The target was a DUF465 domain-containing protein from Pseudomonadota.

Target sequence: MSHTPFELSEEFPEYAPLIQKMNKGDAHFQRLTEAYHTLNRYVHRAESDIEPTSHQYLEEMKVRRSHLKDEILQMLKTGSEKPESDTPSSENPSIHSDF

Starting nanobody, numbered sequentially along the chain: QVQLVESGGGLVQAGGSLRLSCAASGRTLSIYSVGWYRQAPGKQRELVAAINVMGNTKYGDFVKGRFTISRGNAKNTVYLQMNSLSVEDTAVYYCAAQILAGIFEPASSPDEVDYWGQGTQVTVSS

A model of the two together, with the target as the first chain:
Amino acid sequence: MSHTPFELSEEFPEYAPLIQKMNKGDAHFQRLTEAYHTLNRYVHRAESDIEPTSHQYLEEMKVRRSHLKDEILQMLKTGSEKPESDTPSSENPSIHSDF
Amino acid sequence: QVQLVESGGGLVQAGGSLRLSCAASGRTLSIYSVGWYRQAPGKQRELVAAINVMGNTKYGDFVKGRFTISRGNAKNTVYLQMNSLSVEDTAVYYCAAQILAGIFEPASSPDEVDYWGQGTQVTVSS
């Protein structure tokens, strides 16, 4: 048990520098990566029989881990491509009234 | 980019039950801590129930024993089963989704909610 497999740097080696940068500069991204870490540790402890869990619950957690990984990947792709609109949004200040 | 859609609200007699549902369009709710908040006219929005990614739950003090939050089998829906309703439960109920790093609390400050639903009215008549 020298380390937990499926760490984000091992899953996305091509994004490792960007992951470090975004973890420092983006609190939402940091929360996503910490949520992934928490769930990944849980899955590995359950697969190693350290924590009793049902097969159905374990499969649910693996699916959630996969969804977290997909969301993180989507943010990494967006961050590396810098998808900015060159056309400013037509925000109408006169429509900006009380909520 | 995520739109939360609540359903299941309406008019119910005191002592009755309702089941609220919250679903997201475009993304799964499985990665979010999901909560229900309520707001009566002239009152602040208050936590009703929340469930985090690990399945840990939290309830507002006023709920104790009457409501149950759960995730659906499809993982895209979160439910609030509301039993033994009373007039004091009349409010607009909002679904809220947020990313939480830890496993100790199912919800944090409402100021850290990433997405809010439009709300569904629950009205309990005596």

All structures and binding outcomes described here were predicted by computer, not measured.

## Mutant 1: R27K and S30D

Both mutations lay in the binder's CDR1 loop, where R27 formed a salt bridge with target E71 and S30 hydrogen-bonded to target H67. For predicted binding, the pair was beneficial, and this mutant became the parent, the design on which further mutations were made.

K27 kept the salt bridge, while D30 kept the hydrogen bond and also rested against target R64 and H67. A negative side chain plausibly suited the neighborhood of that arginine, though this comparison could not separate the two mutations.

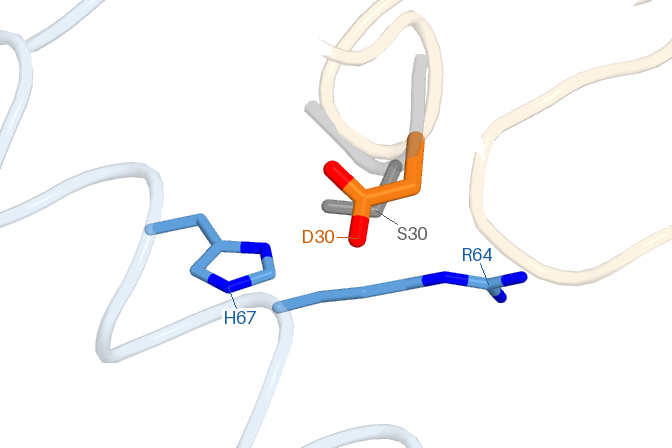
Binder mutation S30D with target R64 and H67, showing the old side chain in gray, the new one in orange and target residues in blue. In every panel, a dashed line is a polar contact in that particular model; the text follows the consensus of the predictions, so the two can differ.

## Mutant 2: I31L

Binder I31, also in CDR1, lay against target H67, L68 and E71. After I31L, predicted binding was sharply reduced, and the parent was kept.

The mutant could not be placed on the target with confidence. Leucine has the same size as isoleucine but branches farther from the backbone, so this site probably depended on shape as well as hydrophobicity.

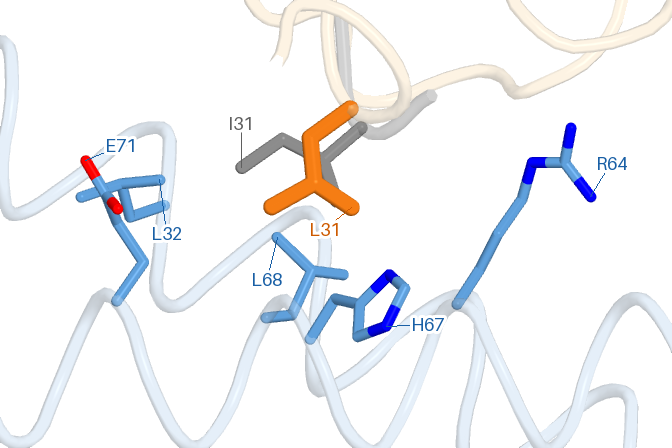
I31L with target L32, R64, H67, L68 and E71.

## Mutant 3: V53E and M54I

In CDR2, binder V53 made a backbone hydrogen bond with target R64. Its neighbor M54 touched target Y42, Y57 and M61, with a backbone hydrogen bond to Y57. Together, the mutations hindered modelled binding and were dropped.

E53 only grazed R64, forming no salt bridge despite their opposite charges, and I54 retained only its packing against Y57. Binder I31 also lost contact with target H67 and E71, suggesting that the disturbance spread into CDR1.

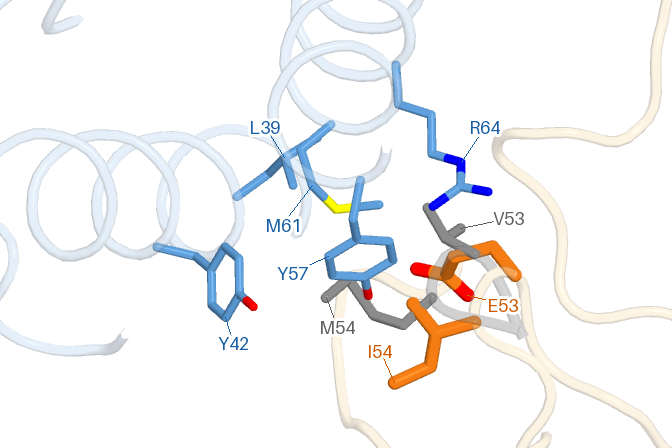
M54I and V53E with target L39, Y42, Y57, M61 and R64.

## Mutant 4: D30G and V53I

Binder D30 sat against target R64 and H67 and hydrogen-bonded to the latter, while V53 had its backbone bond to R64. The computed effect of the pair on binding was about neutral, so the parent stayed.

G30 scarcely reached R64, but I53 kept the backbone bond and added packing against target R64 and L68. Binder T28 picked up target H67, and binder I103 lost target L39. A gain at position 53 may have offset a loss at 30.

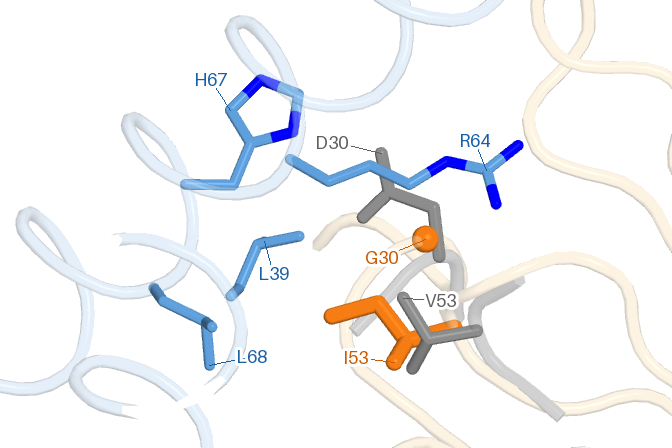
V53I and D30G with target L39, R64, H67 and L68.

## Mutant 5: I99H

In CDR3, binder I99 nestled against target R31 and L32 and made a backbone hydrogen bond with R31. With histidine there, the binder was predicted to bind far less strongly, and the mutation was discarded.

No reliable arrangement of the complex emerged. A flat, polar ring was probably a poor match for the leucine and the hydrocarbon stem of the arginine on this part of the target.

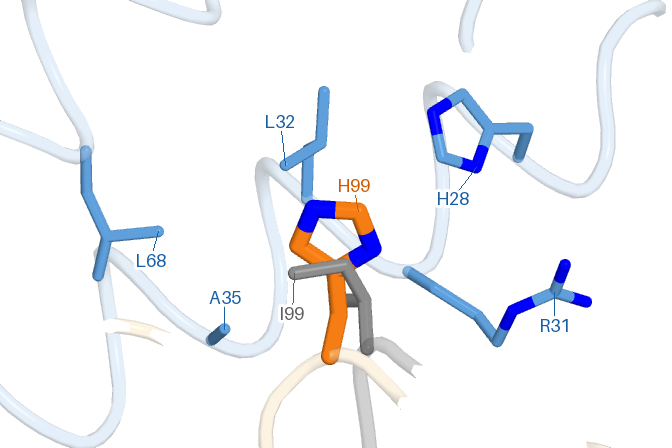
I99H with target H28, R31, L32, A35 and L68.

## Mutant 6: I99Y

Tyrosine next replaced the same isoleucine beside target R31 and L32. For predicted binding, I99Y was harmful, and isoleucine was retained.

Y99 still touched both residues and reached target E71, forming a hydrogen bond, while binder I103 gained contact with target Y42. These additions did not explain the decline, although fitting in the large ring may have carried a cost. More contacts need not mean a better design.

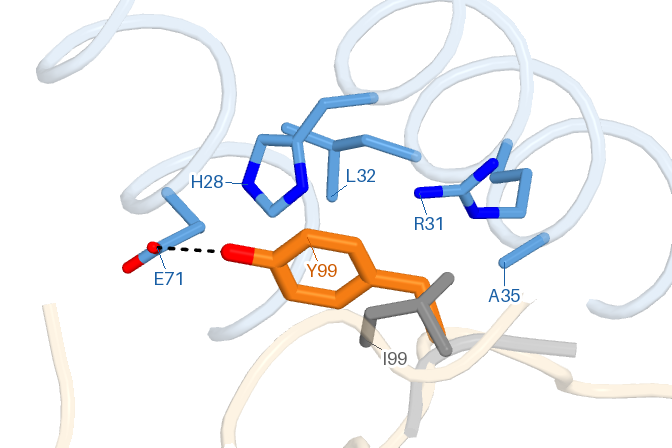
I99Y with target H28, R31, L32, A35 and E71.

## Mutant 7: M54F

This mutation put an aromatic ring in place of the CDR2 methionine that spanned target Y42, Y57 and M61. Binding after M54F was predicted to be reduced, leaving the parent in place.

F54 touched target L39 and M61 but lost both tyrosines, including the backbone bond to Y57. Binder I103 also lost L39. Methionine's flexible chain likely followed this surface better than a rigid ring could.

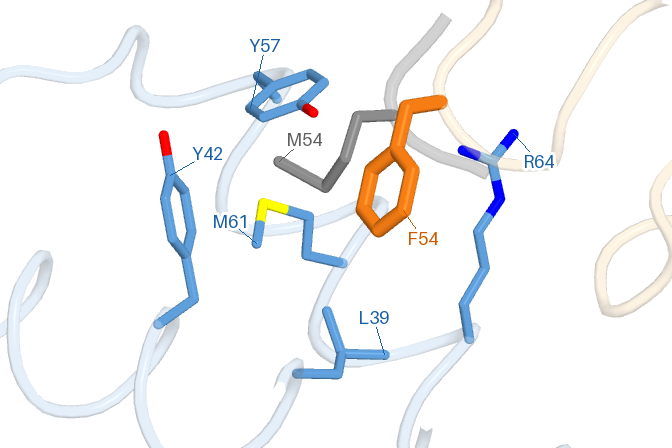
M54F with target L39, Y42, Y57, M61 and R64.

## Mutant 8: I31T and I99W

Two binder isoleucines changed together: I31, which touched target H67, L68 and E71, and I99, which touched target R31 and L32. The combination severely hindered predicted binding and was not kept.

The modelled complex was too uncertain for its contacts to be read. Threonine made one hydrophobic side chain smaller and more polar, and tryptophan made the other much bulkier. Either or both could have been responsible.

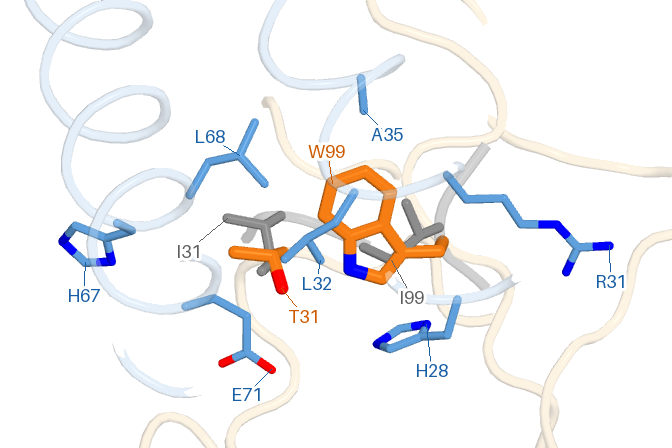
I99W and I31T with target H28, R31, L32, A35, H67, L68 and E71.

## Mutant 9: F104H

Binder F104, in CDR3, only brushed target Y42. The effect of F104H on computed binding was detrimental, so phenylalanine remained.

H104 had no consistent partner on the target. Elsewhere, binder I99 lost its backbone bond to target R31, binder I103 lost target L39, and binder D114 lost a hydrogen bond to target H28. This spread of losses suggested that the phenylalanine helped hold CDR3 in shape.

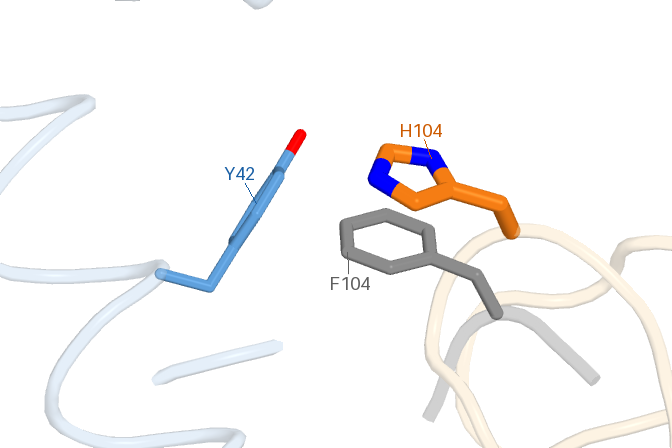
F104H with target Y42.

## Mutant 10: D30S

This mutation restored the starting serine while keeping binder K27, removing the aspartate that lay against target R64 and H67. So changed, the binder was expected to bind less strongly, and D30 stayed.

S30 hydrogen-bonded to H67 and made a backbone bond with R64, but lacked the aspartate's packing. Binder T28 gained contact with target H67, while binder D114 lost its packing against target H28. Because position 30 changed alone, the result supported a contribution from S30D in the first mutant, perhaps through charge and fit.

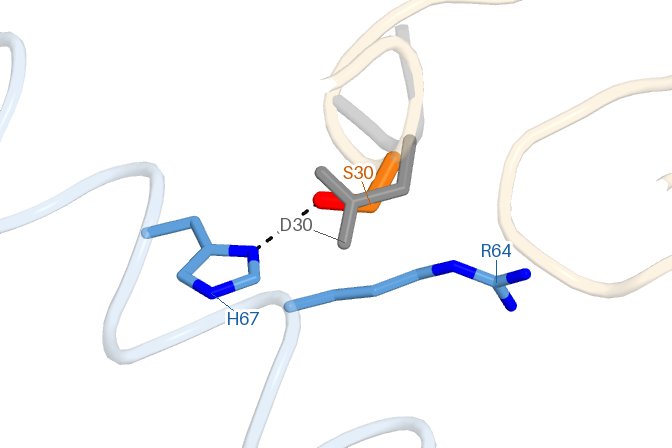
D30S with target R64 and H67.

## Mutant 11: M54Q and I99L

In the parent, M54 contacted target Y42, Y57 and M61, and I99 contacted target R31 and L32. For modelled binding, the double mutation was harmful, and neither change was carried forward.

L99 reproduced the isoleucine's contacts. Q54 held on to Y57 and added a hydrogen bond there, but gave up Y42 and M61. That lost hydrophobic contact was a plausible cause, though a cost from leucine could not be excluded.

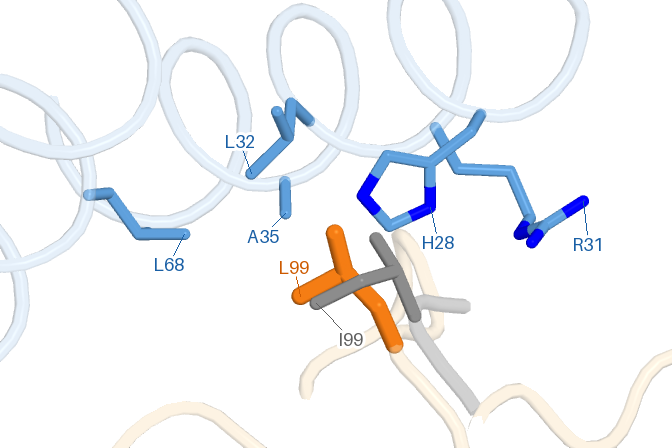
I99L with target H28, R31, L32, A35 and L68.

## Mutant 12: G102N

Binder G102 sat in CDR3 without any lasting contact with the target. After G102N, predicted binding improved, and this mutant became the parent.

N102 had no stable target partner either, but binder M54 gained contact with target L39, and binder A101 with target R31. Glycine allows unusual backbone freedom, so replacing it may have steadied the loop and helped indirectly.

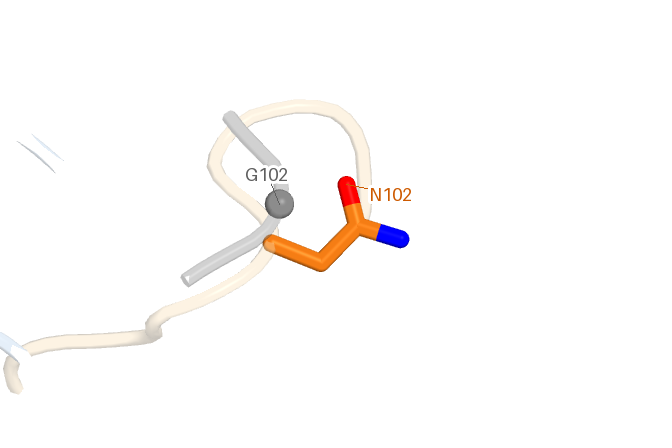
G102N, with no target residue near enough to be drawn.

## Mutant 13: I103S

The next residue in CDR3, I103, covered A35, T38 and L39 on a target helix. In this binder, serine at that position hindered predicted binding and was rejected.

S103 made only glancing contact with A35 and T38 and none with L39. Binder D30 gained packing against target H67, but that apparently could not compensate for leaving a largely nonpolar patch to a small, polar side chain.

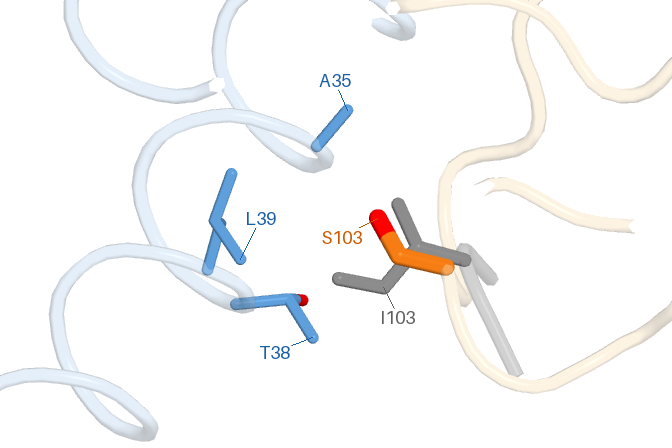
I103S with target A35, T38 and L39.

## Mutant 14: M54F and I103F

Phenylalanine replaced both binder M54, which now touched target L39, Y42, Y57 and M61, and binder I103, which touched target A35, T38 and L39. The joint effect on computed binding was detrimental, and the parent was unchanged.

This time F54 preserved the methionine's contacts, and binder D30 gained a backbone bond to target R64, but F103 kept only T38. Poorer coverage of the helix may have mattered, although M54F had also been unfavorable alone in the previous parent.

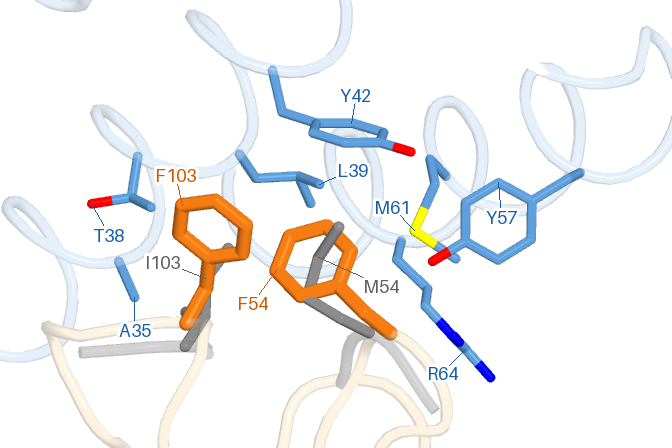
M54F and I103F with target A35, T38, L39, Y42, Y57, M61 and R64.

## Mutant 15: V53L

In the current parent, V53 of CDR2 leaned on target R64 and shared a backbone hydrogen bond with it. With leucine there, the binder was predicted to bind more strongly, and it became the new parent.

L53 kept the backbone bond but not the packing, and binder M54 lost its contact with target L39. The contacts therefore did not explain the improvement.

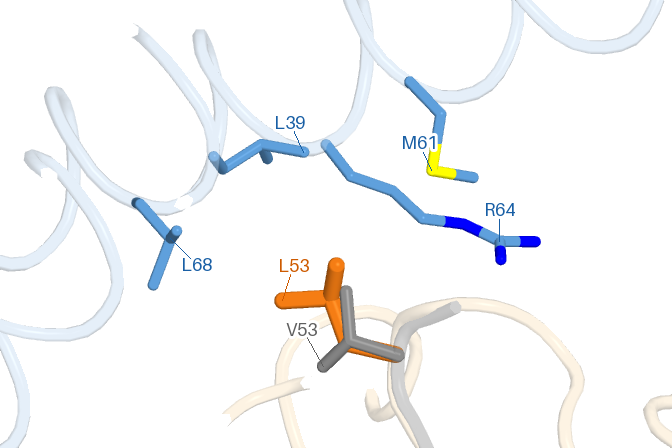
V53L with target L39, M61, R64 and L68.

## Mutant 16: I31T and A101L

Binder I31 now lay among target R64, H67, L68 and E71, while A101 in CDR3 touched target R31 and E34. For predicted binding, this pair was very harmful, and both mutations were dropped.

No trustworthy placement on the target was found. Every mutant that altered I31 had fared this way, which cast suspicion on I31T, but neither it nor A101L was tested alone.

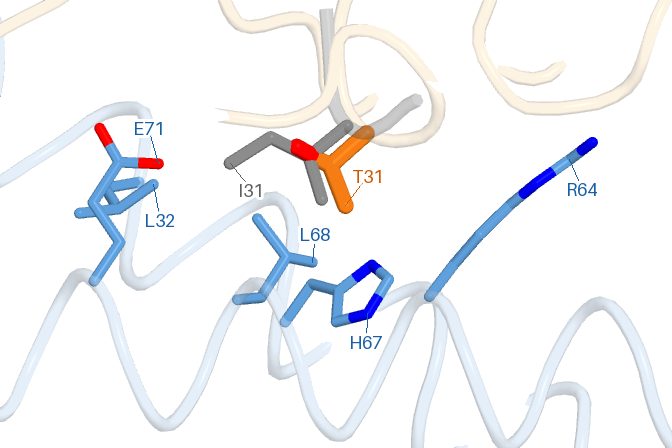
I31T with target L32, R64, H67, L68 and E71.

## Mutant 17: L53V and A101R

Binder L53, with its backbone bond to target R64, reverted to valine, and binder A101, beside target R31 and E34, became arginine. Modelled binding after these mutations was reduced, so the parent stood.

V53 only skimmed target M61 and R64. R101 kept the alanine's contacts and added a salt bridge to target E34, a hydrogen bond to Q30 and a backbone bond to T38, but brought its positive charge close to target R31. Repulsion may have offset those gains, yet undoing the favorable V53L could itself have accounted for the decline.

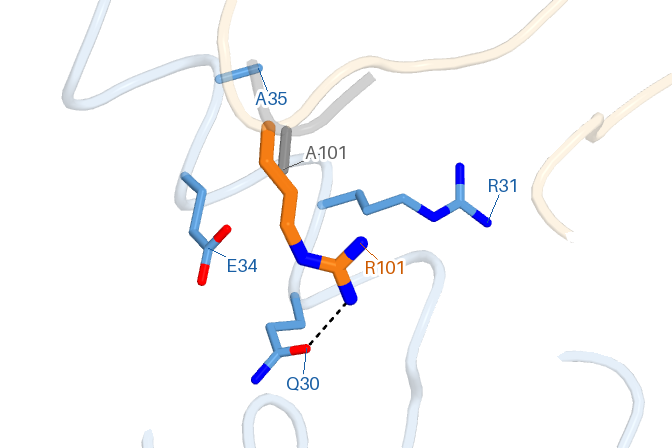
A101R with target Q30, R31, E34 and A35.

## Mutant 18: A107P

Binder A107, farther along CDR3, had no persistent contact with the target. The predicted effect of A107P on binding was essentially neutral, and the parent was retained.

P107 likewise found no regular partner. Proline restricts the backbone, so this stretch of the loop appeared to tolerate the constraint without profiting from it.

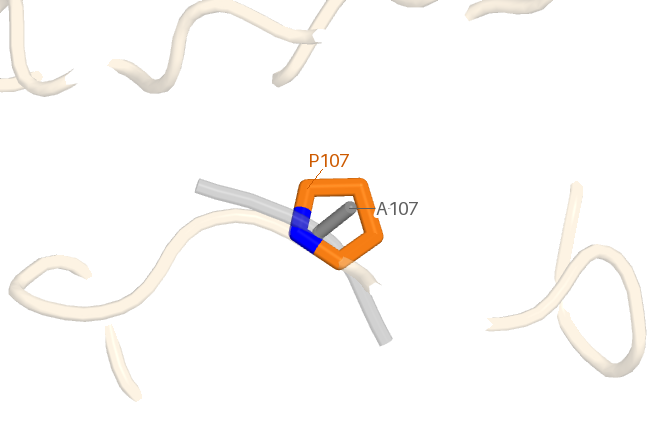
A107P, with no target residue near enough to be drawn.

## The resulting design

The best design overall was mutant 15, which carried R27K, S30D, V53L and G102N. Its predicted binding was far better than that of the starting nanobody, and its interface was modelled with moderate confidence.

Final sequence: QVQLVESGGGLVQAGGSLRLSCAASGKTLDIYSVGWYRQAPGKQRELVAAINLMGNTKYGDFVKGRFTISRGNAKNTVYLQMNSLSVEDTAVYYCAAQILANIFEPASSPDEVDYWGQGTQVTVSS

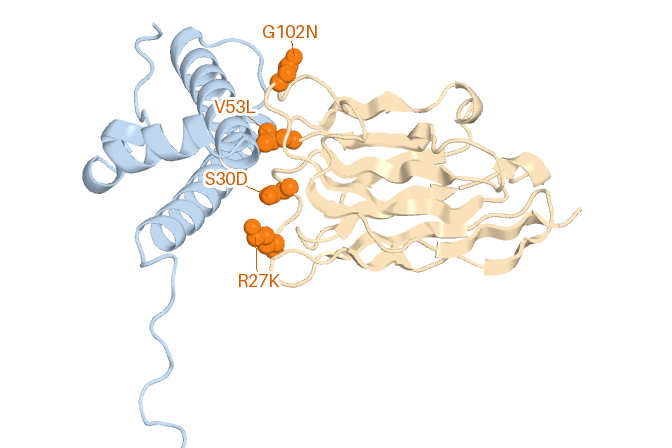
The whole final complex, with the target in pale blue, the binder in pale orange and the side chains that differ from the start as orange spheres.

## What this target wanted from a binder

The predictions favored hydrophobic side chains of particular shapes against the target's helices. Binder I31 fitted among target R64, H67, L68 and E71, and flexible M54 spanned target Y42, Y57 and M61. In CDR3, I99 covered target H28, R31 and L32, and I103 covered target A35, T38 and L39.

Charged residues surrounded these contacts. Binder position 27, as lysine or arginine, paired with target E71, and binder D114, never varied, paired with target R31. Aspartate was preferred to serine at binder position 30, beside target R64 and H67. The predictions also favored leucine over valine at binder position 53, asparagine over glycine at 102 and phenylalanine over histidine at 104, the last two perhaps for their influence on loop shape.

The changes to avoid in the binder were replacement of I31, even by leucine, aromatic rings at 54 or 99, and a small polar residue at 103. Glutamate at 53, isoleucine or glutamine at 54, larger residues at 101 and phenylalanine at 103 appeared only in unfavorable pairs, so the evidence against each was weaker. Overall, the predictions favored preserving close hydrophobic fit over adding hydrogen bonds or salt bridges.